The target is a DUF559 domain-containing protein from Hyphomicrobiales, possibly a single domain of a longer chain.

Target sequence: MPHQPVAPAKRRFARSLRREPTEAEDRLWHELRGRRLDRIKFRRQVPVGKFIADFICAEARLIVEIDGSQHADSDYDRERDAELKARGFRVLRFWNDDVLRDLNAVCDTIIAYVRDGSLQPWR

Its binding site combines helical surface, strand residues and a loop at the C-terminal end. The binder is a helical miniprotein of 91 residues.

Starting binder sequence: MSEKELLSLLLGGEFYERMMKIIRALEKIVERRKKAGEKLTKEDREKILRGKRVLKQEASYARRKFKKENPELVERKVKQLRKKIEELVAQ

The predicted pose of the binder on its target:
Amino acid sequence: MPHQPVAPAKRRFARSLRREPTEAEDRLWHELRGRRLDRIKFRRQVPVGKFIADFICAEARLIVEIDGSQHADSDYDRERDAELKARGFRVLRFWNDDVLRDLNAVCDTIIAYVRDGSLQPWR
Amino acid sequence: MSEKELLSLLLGGEFYERMMKIIRALEKIVERRKKAGEKLTKEDREKILRGKRVLKQEASYARRKFKKENPELVERKVKQLRKKIEELVAQ
């Protein structure tokens, strides 16, 4: 299921209305939970300001997002990325079908970004 | 700055430089082994293959992210980087 766009200032905080995780989110979480991926600690569905991060590694200040739609709302994504970046986070995105099709490459990429803070994700 | 100019700079420079950081680190492993007269270890080869998978993932994201802007430039950069990583895999 594609990620729903959220207009920033007008959206109510939706913590109590958490969406069901997609298959891609579940698959990736299975690899991330419990420090399974290179002993790195991730949390999922974490509020950061007015947005909800799919997965967050606080130690590396890295947010991992699964993007179900390239065309959903580039202005929303731009504003979301700007706010998260202003809070000190890097936002690393993967296509939903890449997570489903090649989870090992996704995980290796996550490890690379966690272990090298100088790597900057795509904007 | 114009949208096309910004995208050209981001696609060509940032993508290539980011992937080259990974490739240069892998090249140093290979160079160190050759200087010492040693063959690549299993661990060295696993790192190289991991780097190849990272490049594959980054290319997949870049292709779709910049599909409307300059897909030919993305493909040229991917081809250049793939050639470099494949040379390391063949070591």
């Amino acid at each position: 299921m594609p990620h729903q766009p959220v207009a920033p200032a007008k959206r109510r905080f939706a913590r109590s209305l958490r969406r069901e995780p997609t298959e891609a989110e579940d698959r990736l979480w299975h690899e991330l939970r419990g420090r399974r991926l290179d002993r790195i600690k991730f949390r999922r569905q974490v509020p950061v300001g007015k947005f909800i991060a799919d997965f967050i590694c606080a130690e590396a200040r890295l947010i991992v997002e699964i993007d179900g739609s390239q065309h959903a709302d580039s202005d929303y994504d731009r504003e979301r990325d700007a706010e998260l970046k202003a809070r000190g986070f890097r936002v690393l995105r993967f296509w939903n079908d890449d997570v489903l099709r090649d989870l090992n490459a996704v995980c290796d990429t996550i490890i690379a970004y966690v272990r090298d803070g100088s790597l900057q994700p795509w904007r | 700055m114009s949208e096309k100019e910004l995208l050209s700079l981001l696609l060509g420079g940032e993508f290539y430089e980011r992937m080259m950081k990974i490739i240069r680190a892998l090249e140093k492993i290979v160079e160190r082994r050759k200087k010492a007269g040693e063959k690549l270890t299993k661990e060295d080869r696993e790192k190289i293959l991991r780097g190849k998978r990272v490049l594959k993932q980054e290319a997949s994201y870049a292709r779709r992210k910049f599909k409307k802007e300059n897909p030919e430039l993305v493909e040229r950069k991917v081809k250049q980087l793939r050639k470099k990583i494949e040379e390391l895999v063949a070591q």

All structures and effects described here are computed predictions, not measurements. In the starting design, binder helix 1 lies along the target loop from S118 to R123. Helix 2 crosses the target's strand residues R93 to W95 and the helix bearing A105, D108, T109 and Y113. Both binder helices touch target W122. Each variant is made from the reference, the best design so far, and compared with it. Mutations are always in the binder, and residues numbered above 91 always belong to the target.

Following R18E, the binder is predicted to bind much more weakly. R18, on helix 1, rests against target Q120 and hydrogen-bonds to its backbone, whereas the variant cannot be placed reliably. One possible cause is that the new glutamate sits a helical turn from binder E14, bringing like charges together.

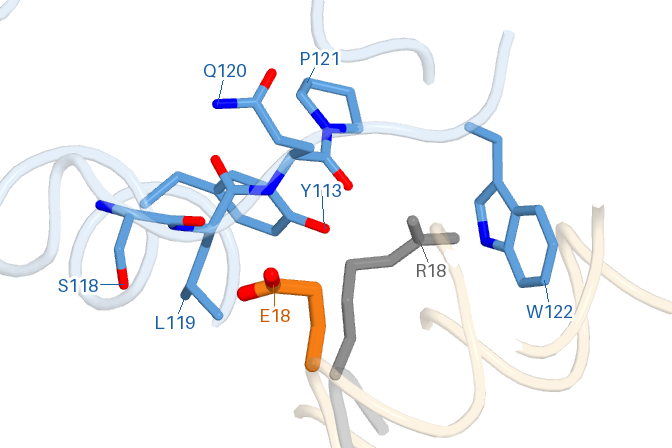
R18E overlaid on the reference pose, with the old side chain gray, the new one orange and target residues, including L119, Q120 and W122, blue. These views use one predicted model apiece and draw its polar contacts as dashes; the text follows the consensus of the predictions, so the two can differ.

The F15I/R18N/R64M variant is expected to bind worse. I15 still touches target W122, and N18 keeps the bond to the Q120 backbone while reaching Y113 and L119. On helix 2, M64 stays against W95 but cannot form arginine's salt bridge with D97. The loss cannot be assigned to any one mutation.

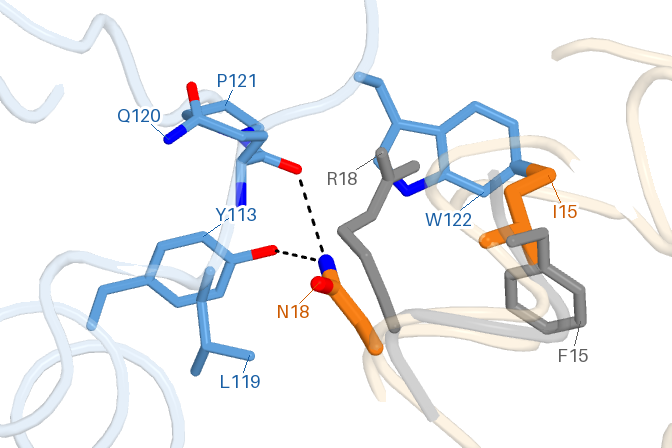
R18N and F15I beside target Y113, L119, Q120 and W122.

For the R18I variant, predicted binding improves greatly. Isoleucine gives up the hydrogen bond to the target's Q120 backbone and lies against L119 and W122, while binder E14 also gains contact with W122. Covering these hydrophobic side chains appears to be worth more here than the lost bond. This variant becomes the reference.

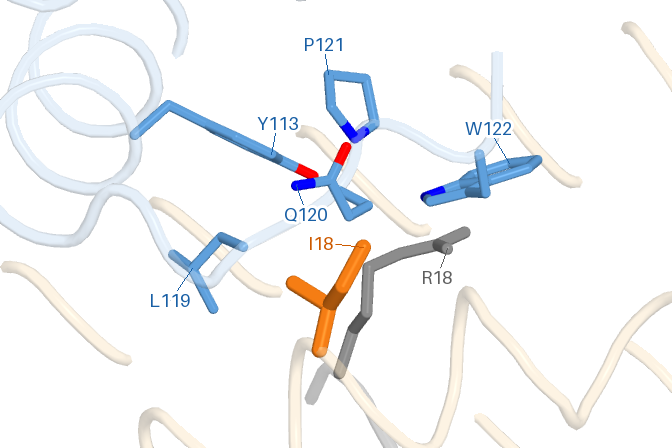
R18I beside target L119, Q120 and W122.

Variant A62F shows a large loss in computed affinity. Both alanine and phenylalanine touch target W122 from helix 2, but with the larger residue, contacts lapse elsewhere: binder I22 with L119, R53 with D108 and K56 with D102. The ring may act as a wedge where only a small group fits.

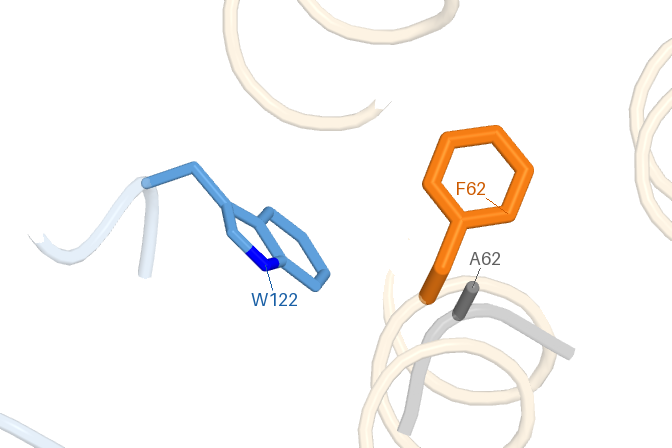
A62F beside target W122.

With E14M, K21N and R64M, the binder is modelled as binding much more weakly. In the reference, E14 touches target W122, K21 hydrogen-bonds to S118 and leans on L119, and R64 pairs with D97. The variant has no dependable pose, so the cost of each mutation is unknown.

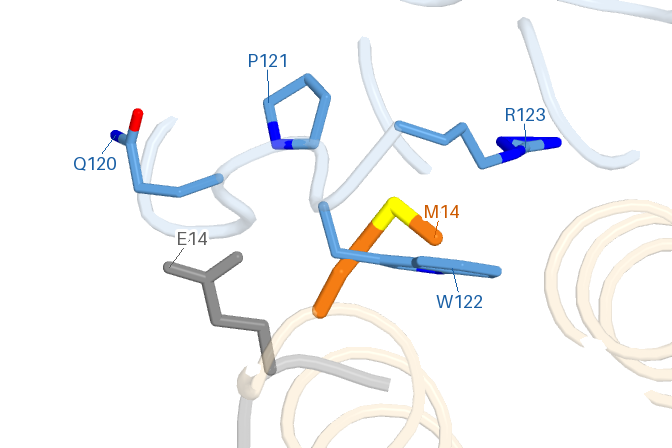
E14M overlaid on the reference pose near target Q120 to R123.

The F15Y/K56I/R64T variant is predicted to bind far worse. It adds a hydroxyl to the ring beside target W122 and removes the positive charges that pair with D102 and D97. Any of these could matter, but the modelled complex is too uncertain to tell them apart.

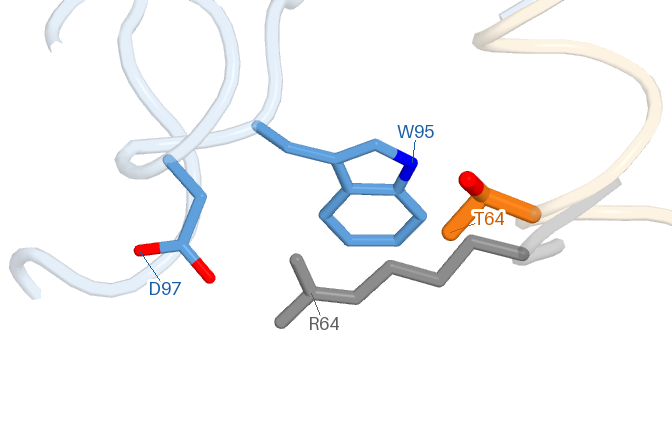
R64T overlaid on the reference pose near target W95 and D97.

For E58Y, computed binding deteriorates sharply. E58, on helix 2, hydrogen-bonds to target Y113 and W122 and forms a salt bridge with R123. No reliable arrangement emerges for the variant; a bulky, neutral tyrosine presumably cannot replace a carboxylate that links the target's helix and loop.

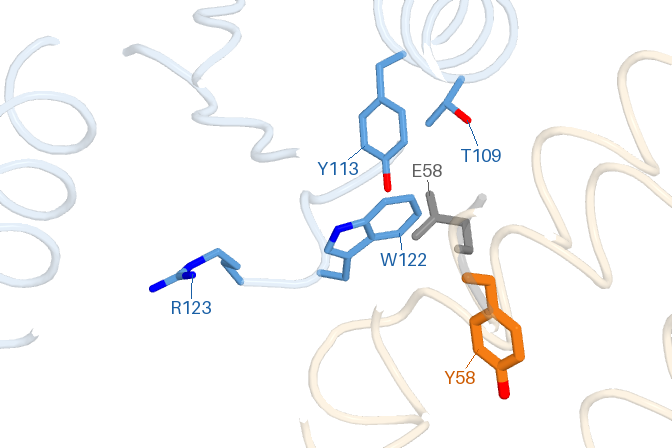
E58Y among target T109, Y113, W122 and R123.

Variant Q57I shows essentially no change in predicted affinity. Isoleucine keeps glutamine's contacts with target F94 and A105 and exchanges T109 for D98 and V106, while binder Y61 loses a backbone hydrogen bond with W95. Gains and losses may cancel, and the reference keeps Q57.

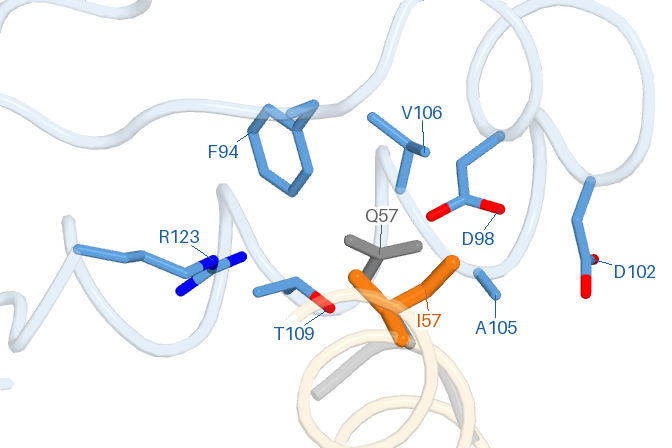
Q57I among target F94, D98, A105, V106 and T109.

Following I18V, Q57N and S60E, the binder is expected to bind more weakly. V18 touches target Y113 and W122 but no longer L119, N57 retains only A105, and E60 loses serine's hydrogen bond to D98. The salt bridge from binder K56 to D102 also disappears. Shorter reach and an added negative charge near D98 are both plausible contributors.

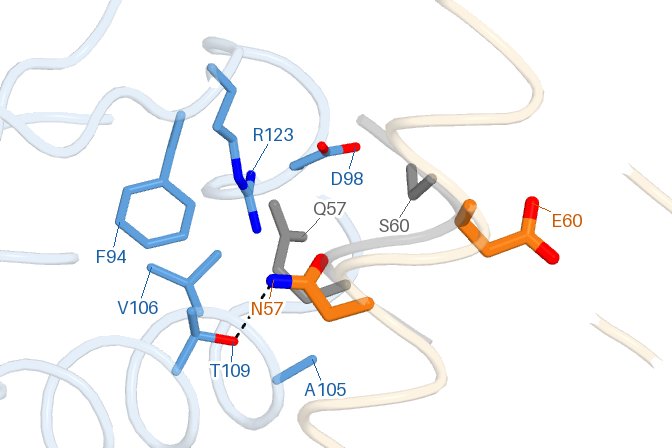
Q57N and S60E near target F94, D98, A105 and T109.

The V54M variant binds worse in the prediction. V54, on helix 2, sits against target D108 and T109. Methionine leaves D108 and extends to A112 and Y113, while binder I22 loses L119. The longer side chain may gain its contacts at the expense of helix 1's fit.

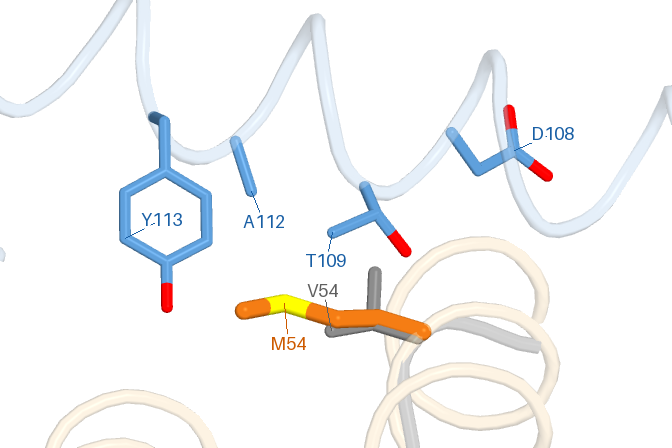
V54M against target D108, T109, A112 and Y113.

For R50F/E58P/R64Q, modelled binding deteriorates greatly. The mutations replace an arginine lying against target D108, the glutamate bonded to Y113, W122 and R123, and the arginine paired with D97. Proline may also distort helix 2, although without a trustworthy pose the causes remain unresolved.

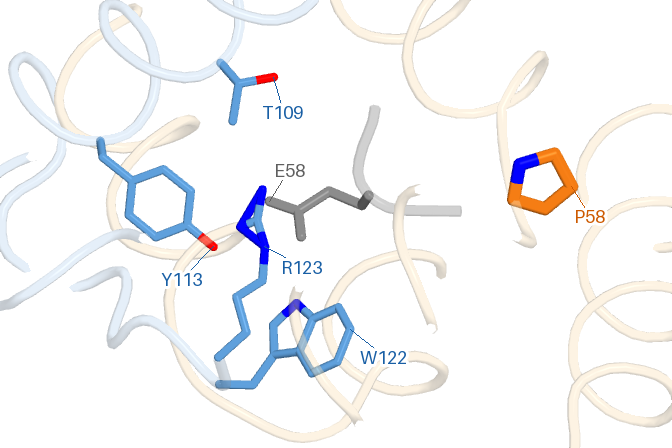
E58P overlaid on the reference pose near target Y113, W122 and R123.

Variant F15I shows a large loss in predicted affinity. Isoleucine still touches target W122, but the binder shifts: its E14 leaves W122, its I18 and K21 leave L119, and its M19 moves against W122. The flat phenyl ring seems to seat helix 1 in a way that a branched aliphatic group does not.

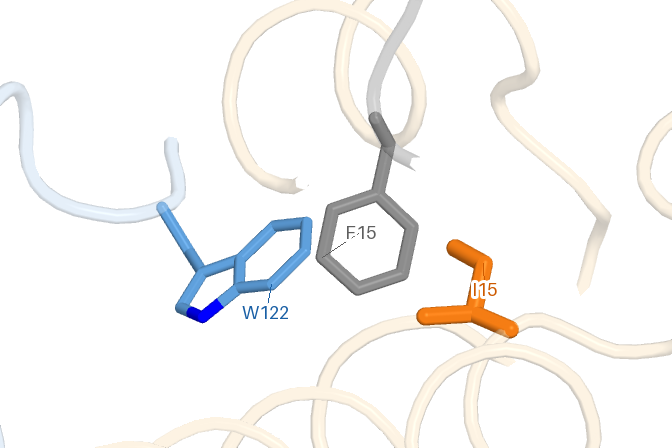
F15I beside target W122, with the old binder overlaid on the new pose.

Following V54L, the binder is predicted to bind much more weakly. Leucine keeps target T109 but loses D108, and packing also lapses between binder I18 and L119, R53 and D108, and K56 and D102. Together with V54M, this suggests that the target helix leaves little room for anything longer than valine.

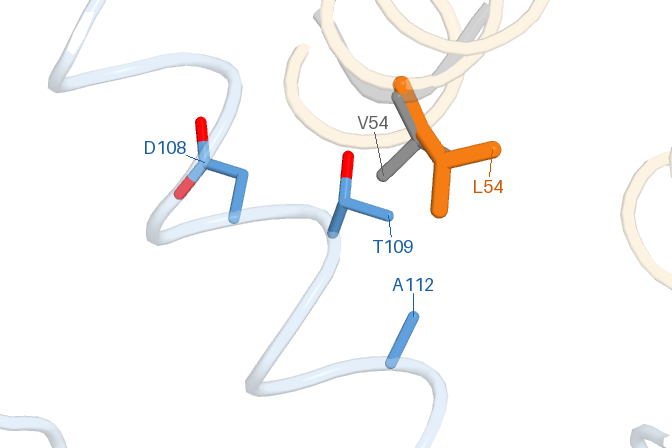
V54L against target D108, T109 and A112.

The R53Y/E58W/S60N variant is expected to bind far worse. Aromatic rings replace the charged partners of target D108 and R123, and asparagine replaces the serine bonded to D98. The new contacts cannot be established, but the outcome is consistent with that of E58Y.

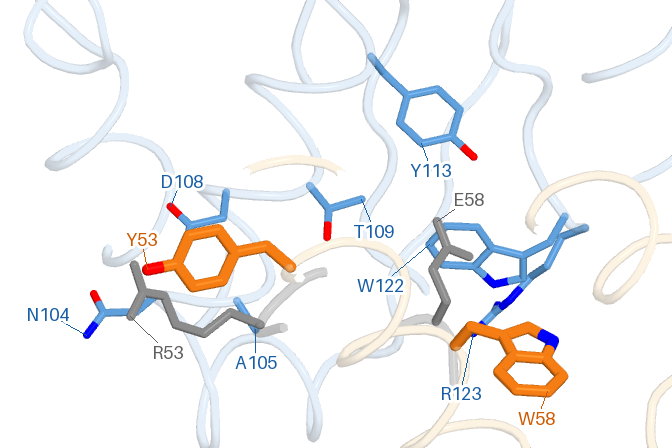
R53Y and E58W near target A105, D108, Y113, W122 and R123.

For R53Y/V54N/S60N, predicted binding falls steeply, even though E58 is retained. The variant removes the charge paired with target D108, puts a polar amide where valine meets D108 and T109, and alters the partner of D98. Its placement is uncertain, and no single mutation can be blamed.

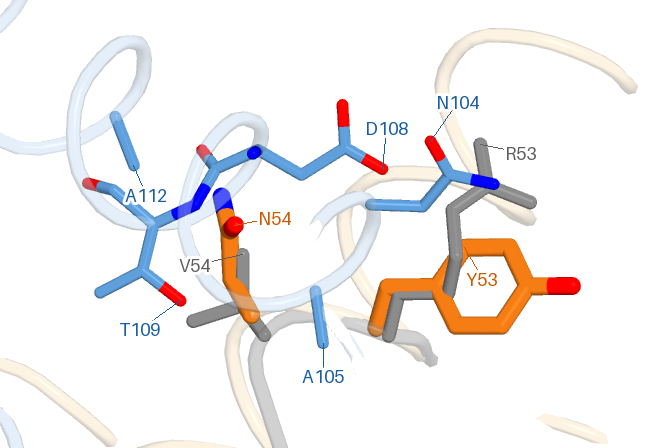
R53Y and V54N overlaid on the reference pose near target A105, D108 and T109.

Variant F15V shows a large loss in computed affinity. Unlike phenylalanine, valine makes no lasting contact with target W122. The binder shifts, bringing its M19 onto W122 and taking its K21 and I22 off L119. The resemblance to F15I supports a positioning role for the ring.

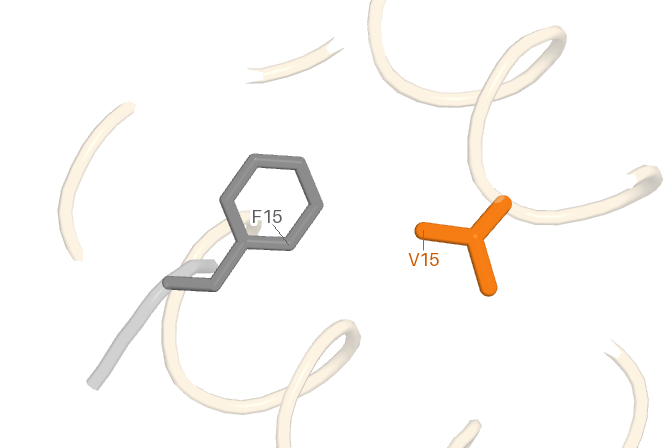
F15V, with the old binder overlaid on the new pose.

Following E14K, I18E and R64Q, the binder is predicted to bind more strongly. K14 stays against target W122, and E18 trades L119 for Q120, hydrogen-bonding to its backbone while still touching W122. Q64 keeps W95 without the D97 salt bridge, and binder E58 loses its bond to Y113. Glutamate at 18 fares badly beside E14 in the R18E variant, so the neighbouring lysine may be what accommodates it here, though no mutation is tested alone. All three are carried into the new reference.

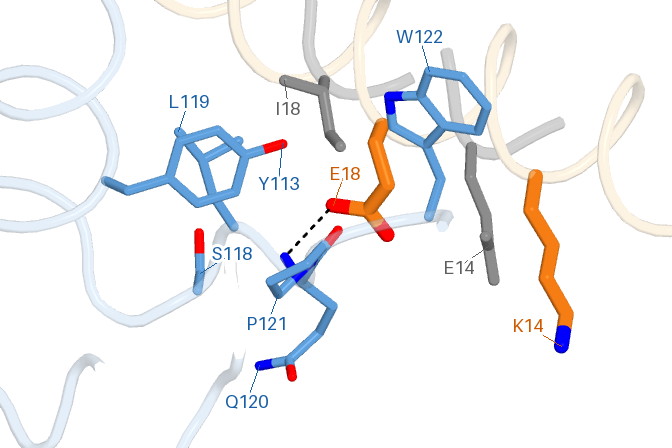
I18E and E14K beside target L119, Q120 and W122.

The Q80E variant is expected to bind about equally well. Position 80 lies on binder helix 3, where neither glutamine nor glutamate makes a persistent contact with the target. The mutation is not kept.

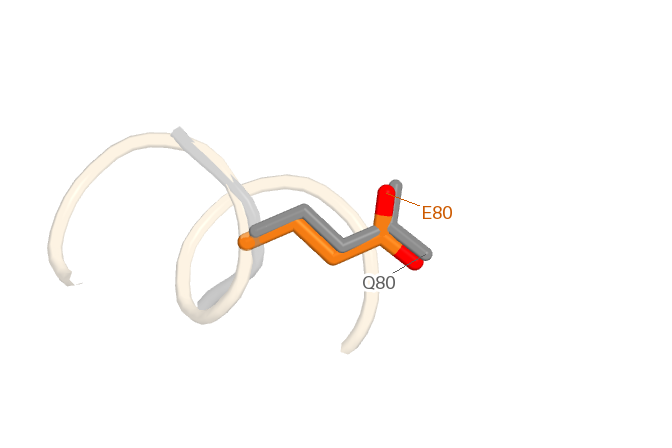
Q80E, with no target residue near enough to be shown.

For E18R, modelled binding deteriorates greatly. Arginine keeps the bond to the target's Q120 backbone and adds one to Y113, but it leaves W122, and binder K21 and I22 lose L119. Lost hydrophobic contact may explain this, as may repulsion from binder K14, mirroring the two glutamates of the R18E variant.

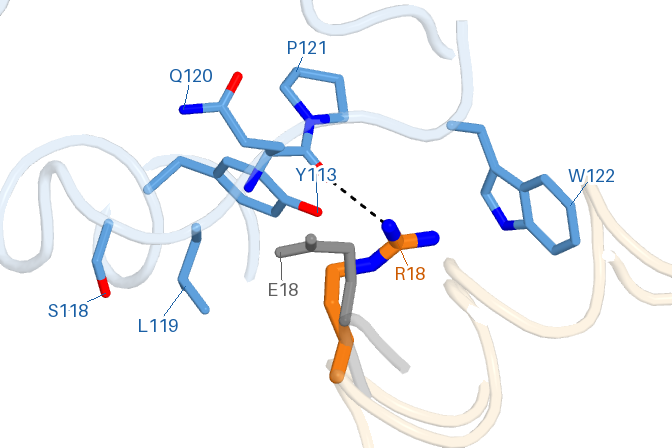
E18R beside target Y113, L119, Q120 and W122.

The best design overall is the E14K/I18E/R64Q variant, which differs from the start by E14K, R18E and R64Q. Its interface is modelled with confidence, and its predicted binding is far stronger than that of the starting design.

Final binder sequence: MSEKELLSLLLGGKFYEEMMKIIRALEKIVERRKKAGEKLTKEDREKILRGKRVLKQEASYARQKFKKENPELVERKVKQLRKKIEELVAQ

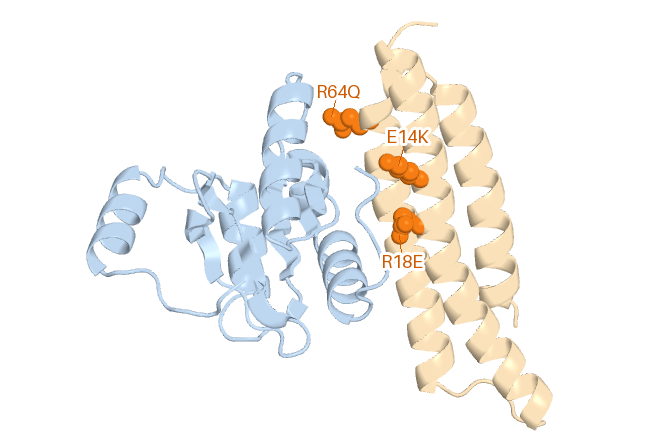
The whole final complex, with the target pale blue, the binder pale orange and the side chains that differ from the start as orange spheres.

The predictions favor a binder that surrounds target W122, here with K14, F15, E18, E58, Y61, A62 and F66. They prefer phenylalanine at binder position 15, a small residue at 62, and glutamate at 58 to bond with W122 and R123. Position 18 appears to depend on its neighbours: isoleucine does well alongside E14, and glutamate alongside K14. Binder K21 and I22 cover target L119 nearby.

Along helix 2, the favored design places a compact valine at 54 against target D108 and T109, and accepts glutamine or isoleucine at 57 against F94 and A105. Binder R53 pairs with D108, S60 bonds to D98, and Y61 spans R93 to W95, although their individual contributions are untested. Position 64 can touch W95 without carrying a charge. The predictions argue against aliphatic replacements for F15, extra bulk at 54 or 62, aromatic residues or proline at 58 and, by inference, like charges at 14 and 18.